Client: The target is acyl carrier protein from Flavobacteriaceae: METEERYQKLKEIIKIYLPEDVSILEVTNESHFINELNINSANLVDIVLDVEDAFDITLENEDMDQMLTVNDALQIIQNKLDAK

The starting nanobody, numbered sequentially, is: DVQLVESGGGLVQAGGSLRLSCAASGFTFSDYEMYWGRQAPGKGREWVSGISWDGTDTAYASSVKGRFTISRDNAKNTLYLQMNNLKPEDTALYYCVKFGLIPYGDTGYKKMSLYWGQGTQVTVSS

Folding the sequences together gives this model.
Amino acid sequence: METEERYQKLKEIIKIYLPEDVSILEVTNESHFINELNINSANLVDIVLDVEDAFDITLENEDMDQMLTVNDALQIIQNKLDAK
Amino acid sequence: DVQLVESGGGLVQAGGSLRLSCAASGFTFSDYEMYWGRQAPGKGREWVSGISWDGTDTAYASSVKGRFTISRDNAKNTLYLQMNNLKPEDTALYYCVKFGLIPYGDTGYKKMSLYWGQGTQVTVSS
Repeated sequence: METEERYQKLKEIIKIYLPEDVSILEVTNESHFINELNINSANLVDIVLDVEDAFDITLENEDMDQMLTVNDALQIIQNKLDAK
Repeated sequence: DVQLVESGGGLVQAGGSLRLSCAASGFTFSDYEMYWGRQAPGKGREWVSGISWDGTDTAYASSVKGRFTISRDNAKNTLYLQMNNLKPEDTALYYCVKFGLIPYGDTGYKKMSLYWGQGTQVTVSS
């Protein structure tokens, strides 16, 4: 899966959970899920599961420890796809 | 070390009931939201139910609402799922899930902390 395709799929998932006053256009690779995008913590579980579904991967407890930014998520997704 | 140990699964006829338990250790249980998740054969993991740290707020997936009841006993560090009117579609490995936000180093930032237990099998026969 191409880097841009992964990014667009991830942004579509994030868009569902963004607060009304945060635009998807403000999201960059360096955006922090919790600290900058104001995503509700309850919705973060939903994002994790939506990512698993969209990419047909399983995220492990160790992956969560390293998932701070959008770029962190993209790298984790790529690593899981490569290991298939 | 975080440990989540599920029990109470088994084989049950459609329409029947089961109560799942999750014994938690290695963290301050009463500080965290807790969830039940499940994985049906050949499918990805899905969310089932969640409960706030003090037990005052609960949420359910639409497929189980009205049939399943999540609860917790913070004095016993135990999470529960009462499952009534079970259907063959409920057949899955059921997981206890710890979720919360924790400090990321000394940065002032936070990160997700999400742990899944080993699961307990629920099989609902028609």

Consultant: Every structure and effect on binding here is computed rather than measured, reflecting how a prediction model judges the interface.

Client: The first design makes nanobody substitutions Y35F in CDR1 and L101I in CDR3. Y35 touches target V45, and L101 target I34. What happens?

Consultant: It is a predicted gain, and both carry forward. Each keeps its partner, though binder M112 loses target M67. Dropping a hydroxyl or shifting a branch may suit these nonpolar neighbours.

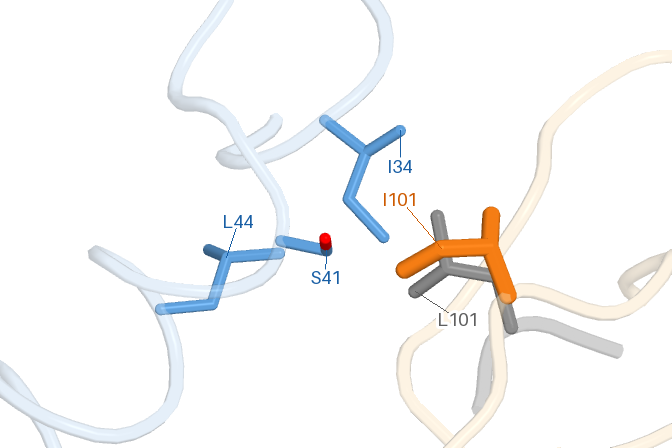
L101I beside target I34, S41 and L44, with the old side chain gray, the new orange and target residues blue. Each close-up shows one of several predicted models, with close polar atoms joined by dashes; the text follows the consensus of the predictions, so the two can differ.

Client: Building on that, F35W and K111A? F35 meets target V45, and K111 in CDR3 hydrogen-bonds to target D65's backbone.

Consultant: The calculation strongly disfavors them. No reliable binding arrangement emerges, so crowding by tryptophan and a missing hydrogen bond are only possibilities.

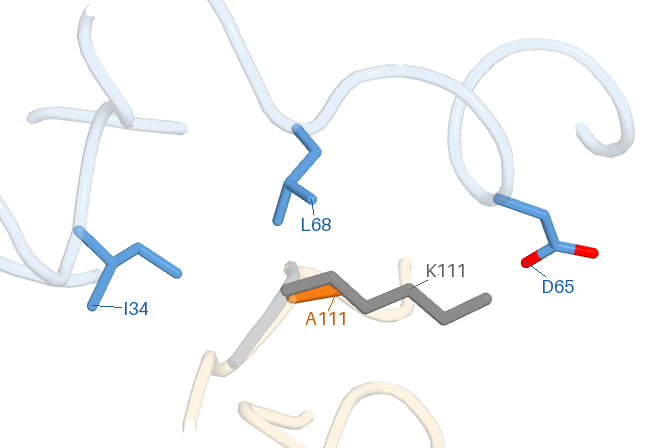
K111A near target I34, D65 and L68.

Client: What about I101M and L114V in CDR3? I101 contacts target I34, while L114 rests against target V48 and M64.

Consultant: A large predicted loss. The nanobody cannot be placed with confidence; perhaps these hydrophobic sites need particular shapes.

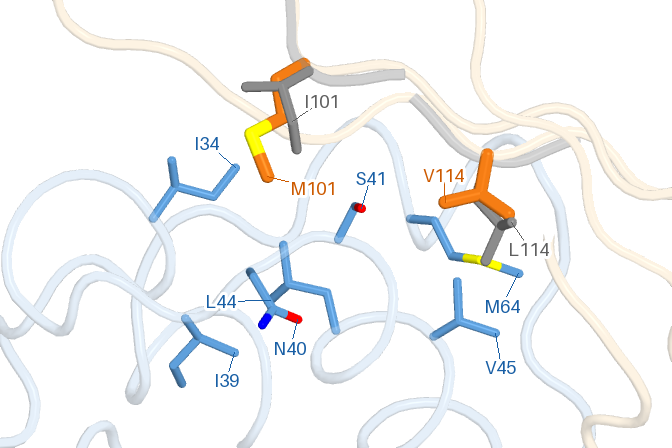
I101M and L114V among target residues including I34, S41, V45 and M64.

Client: And K111S with M112Y? In CDR3, K111 bonds to target D65's backbone, and M112 lies against target L44 and V48.

Consultant: This design underperforms badly in silico. Its docking is uncertain, but a rigid ring may not fit where flexible methionine does.

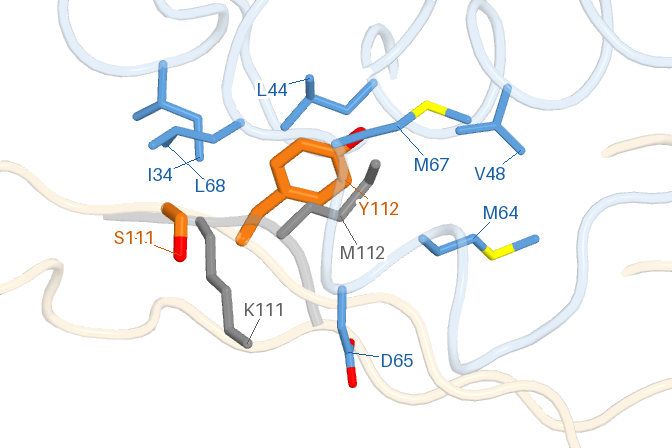
M112Y and K111S with target residues including L44, V48 and D65.

Client: Y104L and L114G? In CDR3, Y104 touches target L68, and L114 target V48 and M64.

Consultant: The modelled interaction gets much weaker. There is no dependable structure to inspect, though both substitutions plausibly remove useful nonpolar surface.

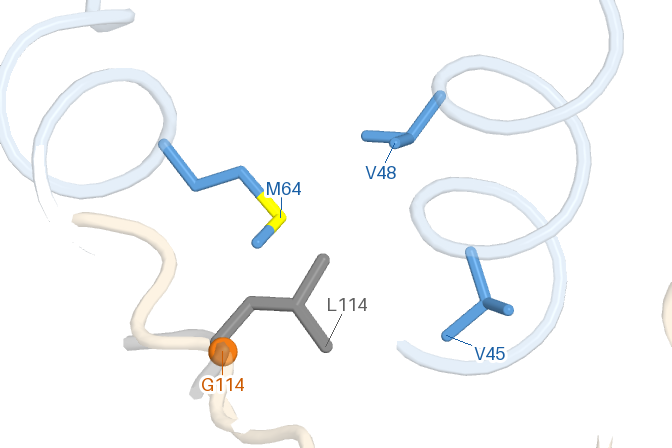
L114G near target V45, V48 and M64.

Client: How about F35M and L114E, changing the residues against target V45 and against target V48 and M64?

Consultant: They are strongly disfavored, so the first design remains the best design so far. No convincing complex forms in the model. Burying glutamate's charge among hydrophobic residues would probably be costly.

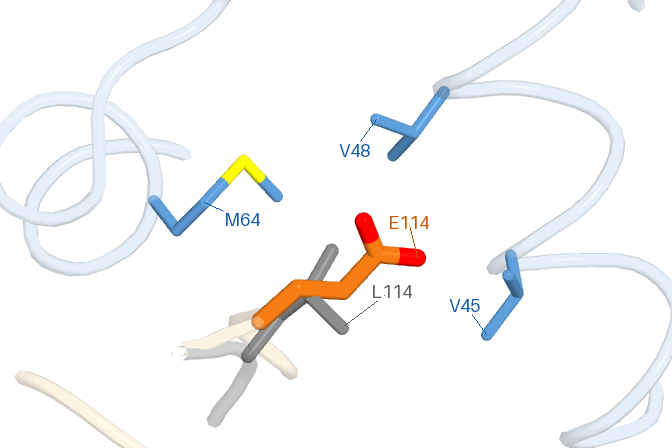
L114E laid onto the earlier design's pose, with target V45, V48 and M64.

Client: K110L and Y115F, both in CDR3? K110's backbone bonds to target N35, and Y115 leans on target N61.

Consultant: This outperforms the best design so far in silico and replaces it. Both contacts persist, and L110 adds packing against target I34, although binder E33 loses its hydrogen bond to target S41. The added hydrophobic contact may help, but Y115F could also contribute.

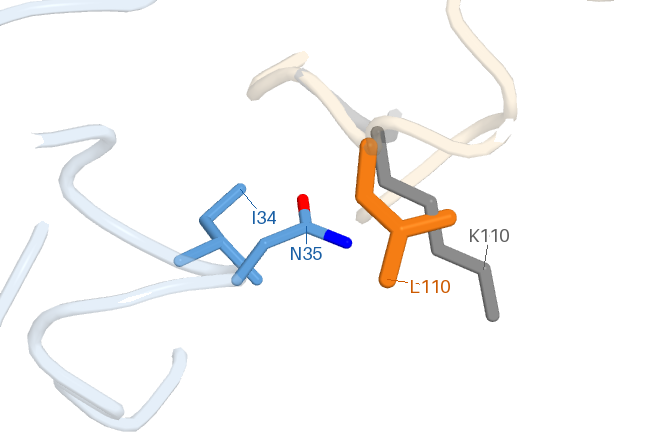
K110L beside target I34 and N35.

Client: What of F99Y and Y109R in CDR3? F99 covers target S41, L44 and V45; Y109 touches target H32 and N35.

Consultant: That is a predicted loss. Y99 gains a hydrogen bond to target S41's backbone but leaves L44. R109 keeps only target N35, and binder G108 loses its backbone bond to that residue. Possibly the new bond cannot repay the disruption around target H32 and N35.

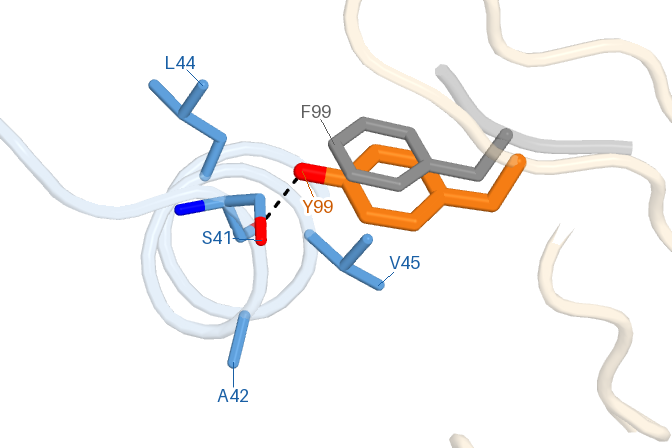
F99Y with target S41, A42, L44 and V45.

Client: Y109N and M112A? Y109 sits against target H32 and N35, and M112 against target L44 and V48.

Consultant: The predicted loss is large. The model settles on no trustworthy placement, perhaps because both smaller side chains give up packing.

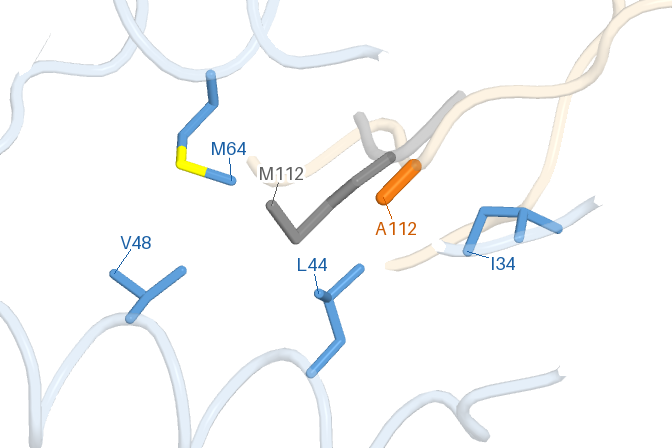
M112A near target I34, L44, V48 and M64.

Client: Suppose I101M comes with Y109I? I101 touches target I34, and Y109 target H32 and N35.

Consultant: The calculation heavily disfavors that pair. Both new residues retain those partners, so the contacts do not explain the result.

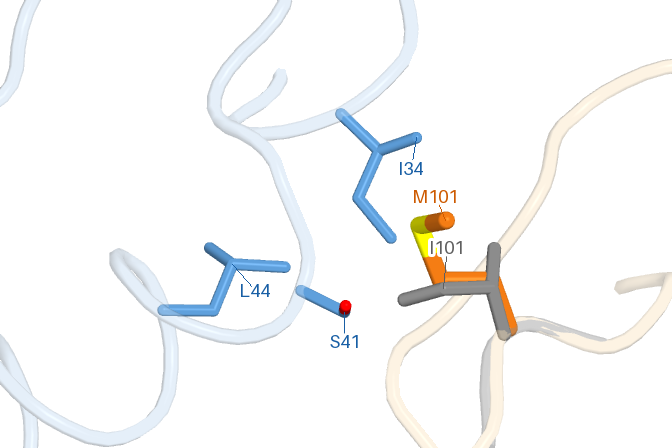
I101M beside target I34, S41 and L44.

Client: F29S and F99L? F29 in CDR1 has no consistent target partner, while F99 contacts target S41, L44 and V45.

Consultant: The modelled interaction gets stronger, and both are kept. S29 has no steady partner either, and L99 holds target S41 and V45. Binder E33 regains its bond to target S41, while binder M112 loses target V48. A smaller residue at 99 may let its neighbours settle, though F29S could matter too.

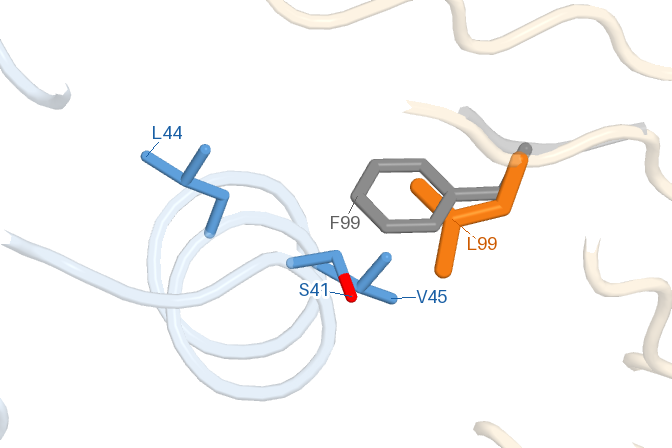
F99L with target S41, L44 and V45.

Client: Next, L114E and F115K? L114 meets target V48 and M64, and F115 target N61.

Consultant: They underperform by a wide margin in silico. The nanobody sits differently, and neither new residue keeps a stable target contact. Charged side chains seem poorly suited to this stretch.

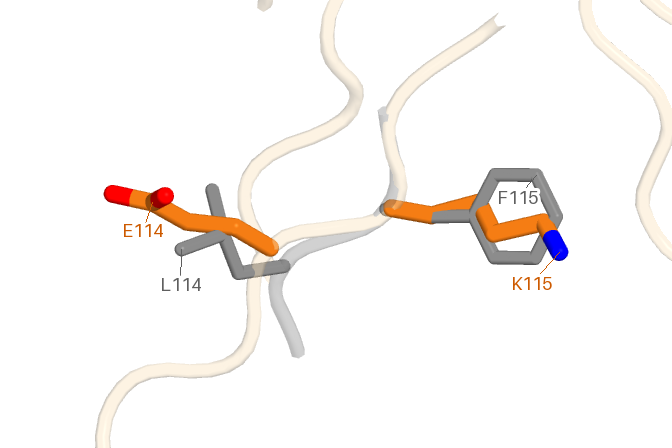
L114E and F115K, with the old binder laid onto the new pose.

Client: W53P and L110M? W53 in CDR2 has no regular target contact; L110 touches target I34 and bonds through its backbone to target N35.

Consultant: The calculation favors this, making it the best design so far. M110 preserves both interactions, and P53 gains none. The contacts leave the gain unexplained; methionine's flexibility or a reshaped CDR2 might contribute.

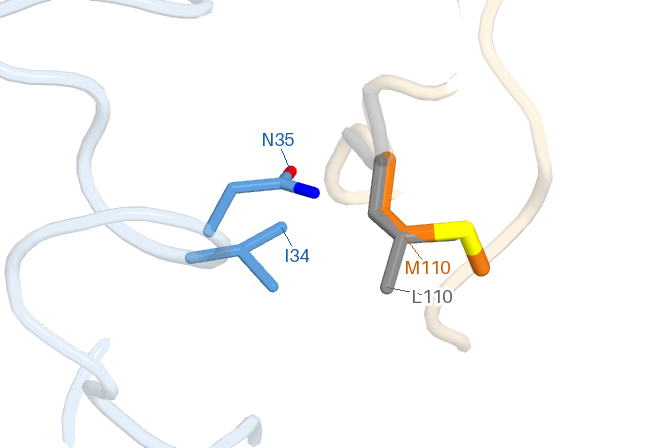
L110M beside target I34 and N35.

Client: How do M34D and G108D fare? Binder M34 in CDR1 lacks a steady target partner, and G108 in CDR3 makes a backbone bond to target N35.

Consultant: They bring a large predicted loss. D108 keeps that bond, and D34 stays unengaged. Binder F35 gains target A42 and binder K111 forms a salt bridge with target D65, but binder I101 loses target S41. Framework residues R45 and W116 also lose hydrogen bonds to target L59 and N61. Binder position 34 usually faces the nanobody's core, so a charge there may distort the binding surface.

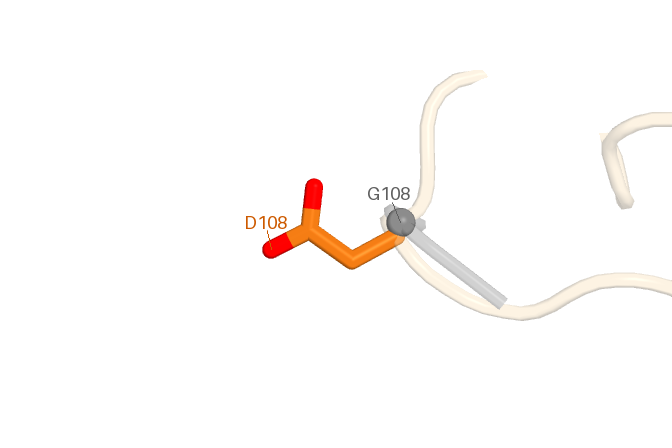
G108D, with no target residue close enough to be drawn.

Client: E33G with L114V? E33 in CDR1 hydrogen-bonds to target S41, and L114 spans target V48 and M64.

Consultant: The modelled interaction becomes far weaker. G33 loses the bond, and V114 reaches only target M64, which binder M112 now touches too. Either shortened side chain could be responsible.

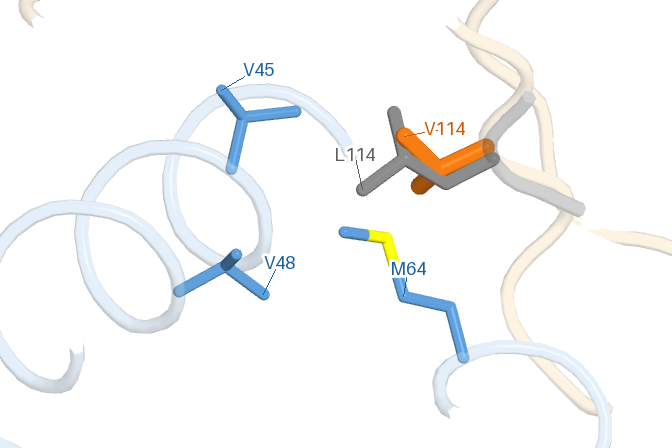
L114V near target V45, V48 and M64.

Client: And F35Y with L99G? Both current residues touch target V45, and L99 also meets target S41.

Consultant: This design is strongly disfavored by the calculation. Y35 keeps target V45, but G99 only grazes S41. New contacts from binder G100, K111 and M112 to target S41, D65 and V48, respectively, do not compensate. Glycine probably leaves a gap, and the restored hydroxyl may also cost something.

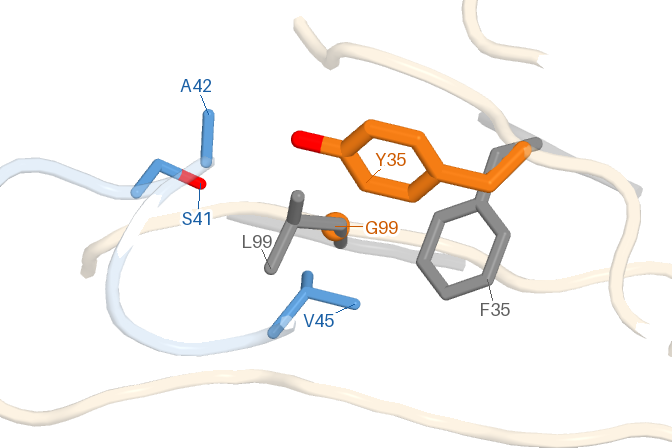
F35Y and L99G with target S41, A42 and V45.

Client: What about I101L and M110L? I101 touches target I34 and S41; M110 touches target I34 and makes a backbone bond to N35.

Consultant: In silico, they underperform. L101 keeps its partners, while L110 retains only the backbone bond. Binder L114 gains target V45, but binder G108 loses its bond to target N35. The loop may fit less snugly around target I34 and N35.

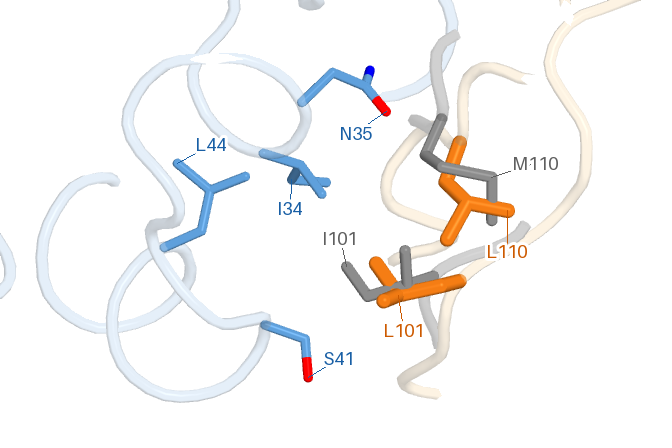
I101L and M110L with target I34, N35, S41 and L44.

Client: E33V and K111R? E33 bonds to target S41, while K111 only brushes target I34, D65 and L68.

Consultant: The result is a predicted loss. R111 packs against target D65 and forms a salt bridge with it, but V33 has no lasting contact. The new charge pair may not make up for the missing hydrogen bond.

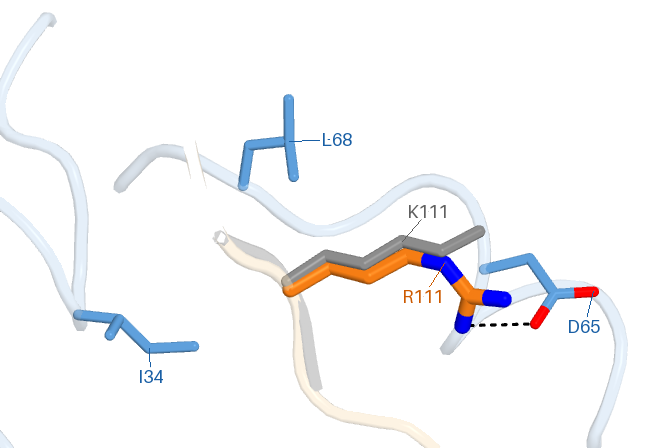
K111R near target I34, D65 and L68.

Client: Which design is best overall?

Consultant: The one carrying F29S, Y35F, W53P, F99L, L101I, K110M and Y115F. It is a large predicted gain over the start, with a confidently modelled interface: DVQLVESGGGLVQAGGSLRLSCAASGFTSSDYEMFWGRQAPGKGREWVSGISPDGTDTAYASSVKGRFTISRDNAKNTLYLQMNNLKPEDTALYYCVKLGIIPYGDTGYMKMSLFWGQGTQVTVSS

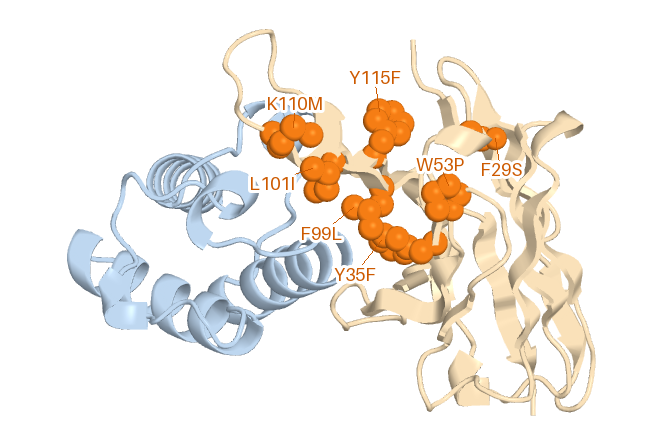
The final complex, with the target pale blue, the binder pale orange and side chains that differ from the start as orange spheres.

Client: So what does this target want from a binder?

Consultant: The predictions favor well-fitted hydrophobic side chains: binder F35 and L99 on target V45, I101 and M110 on target I34, M112 on target L44, and L114 on target V48 and M64. The binder's aromatic Y104, Y109, F115 and W116 cover target L68, H32, N61 and L49, respectively.

The favored design also has polar anchors: binder E33 bonds to target S41, the backbones of binder G108 and M110 bond to target N35, and framework R45 forms a salt bridge with target E52.

The predictions disfavor designs that shrink or charge binder 114, put glycine at 99 or methionine at 101, or replace E33, Y109 or M112. An extra salt bridge to target D65 does not ensure a predicted gain. Because the substitutions come in pairs, these preferences for single positions remain inferences.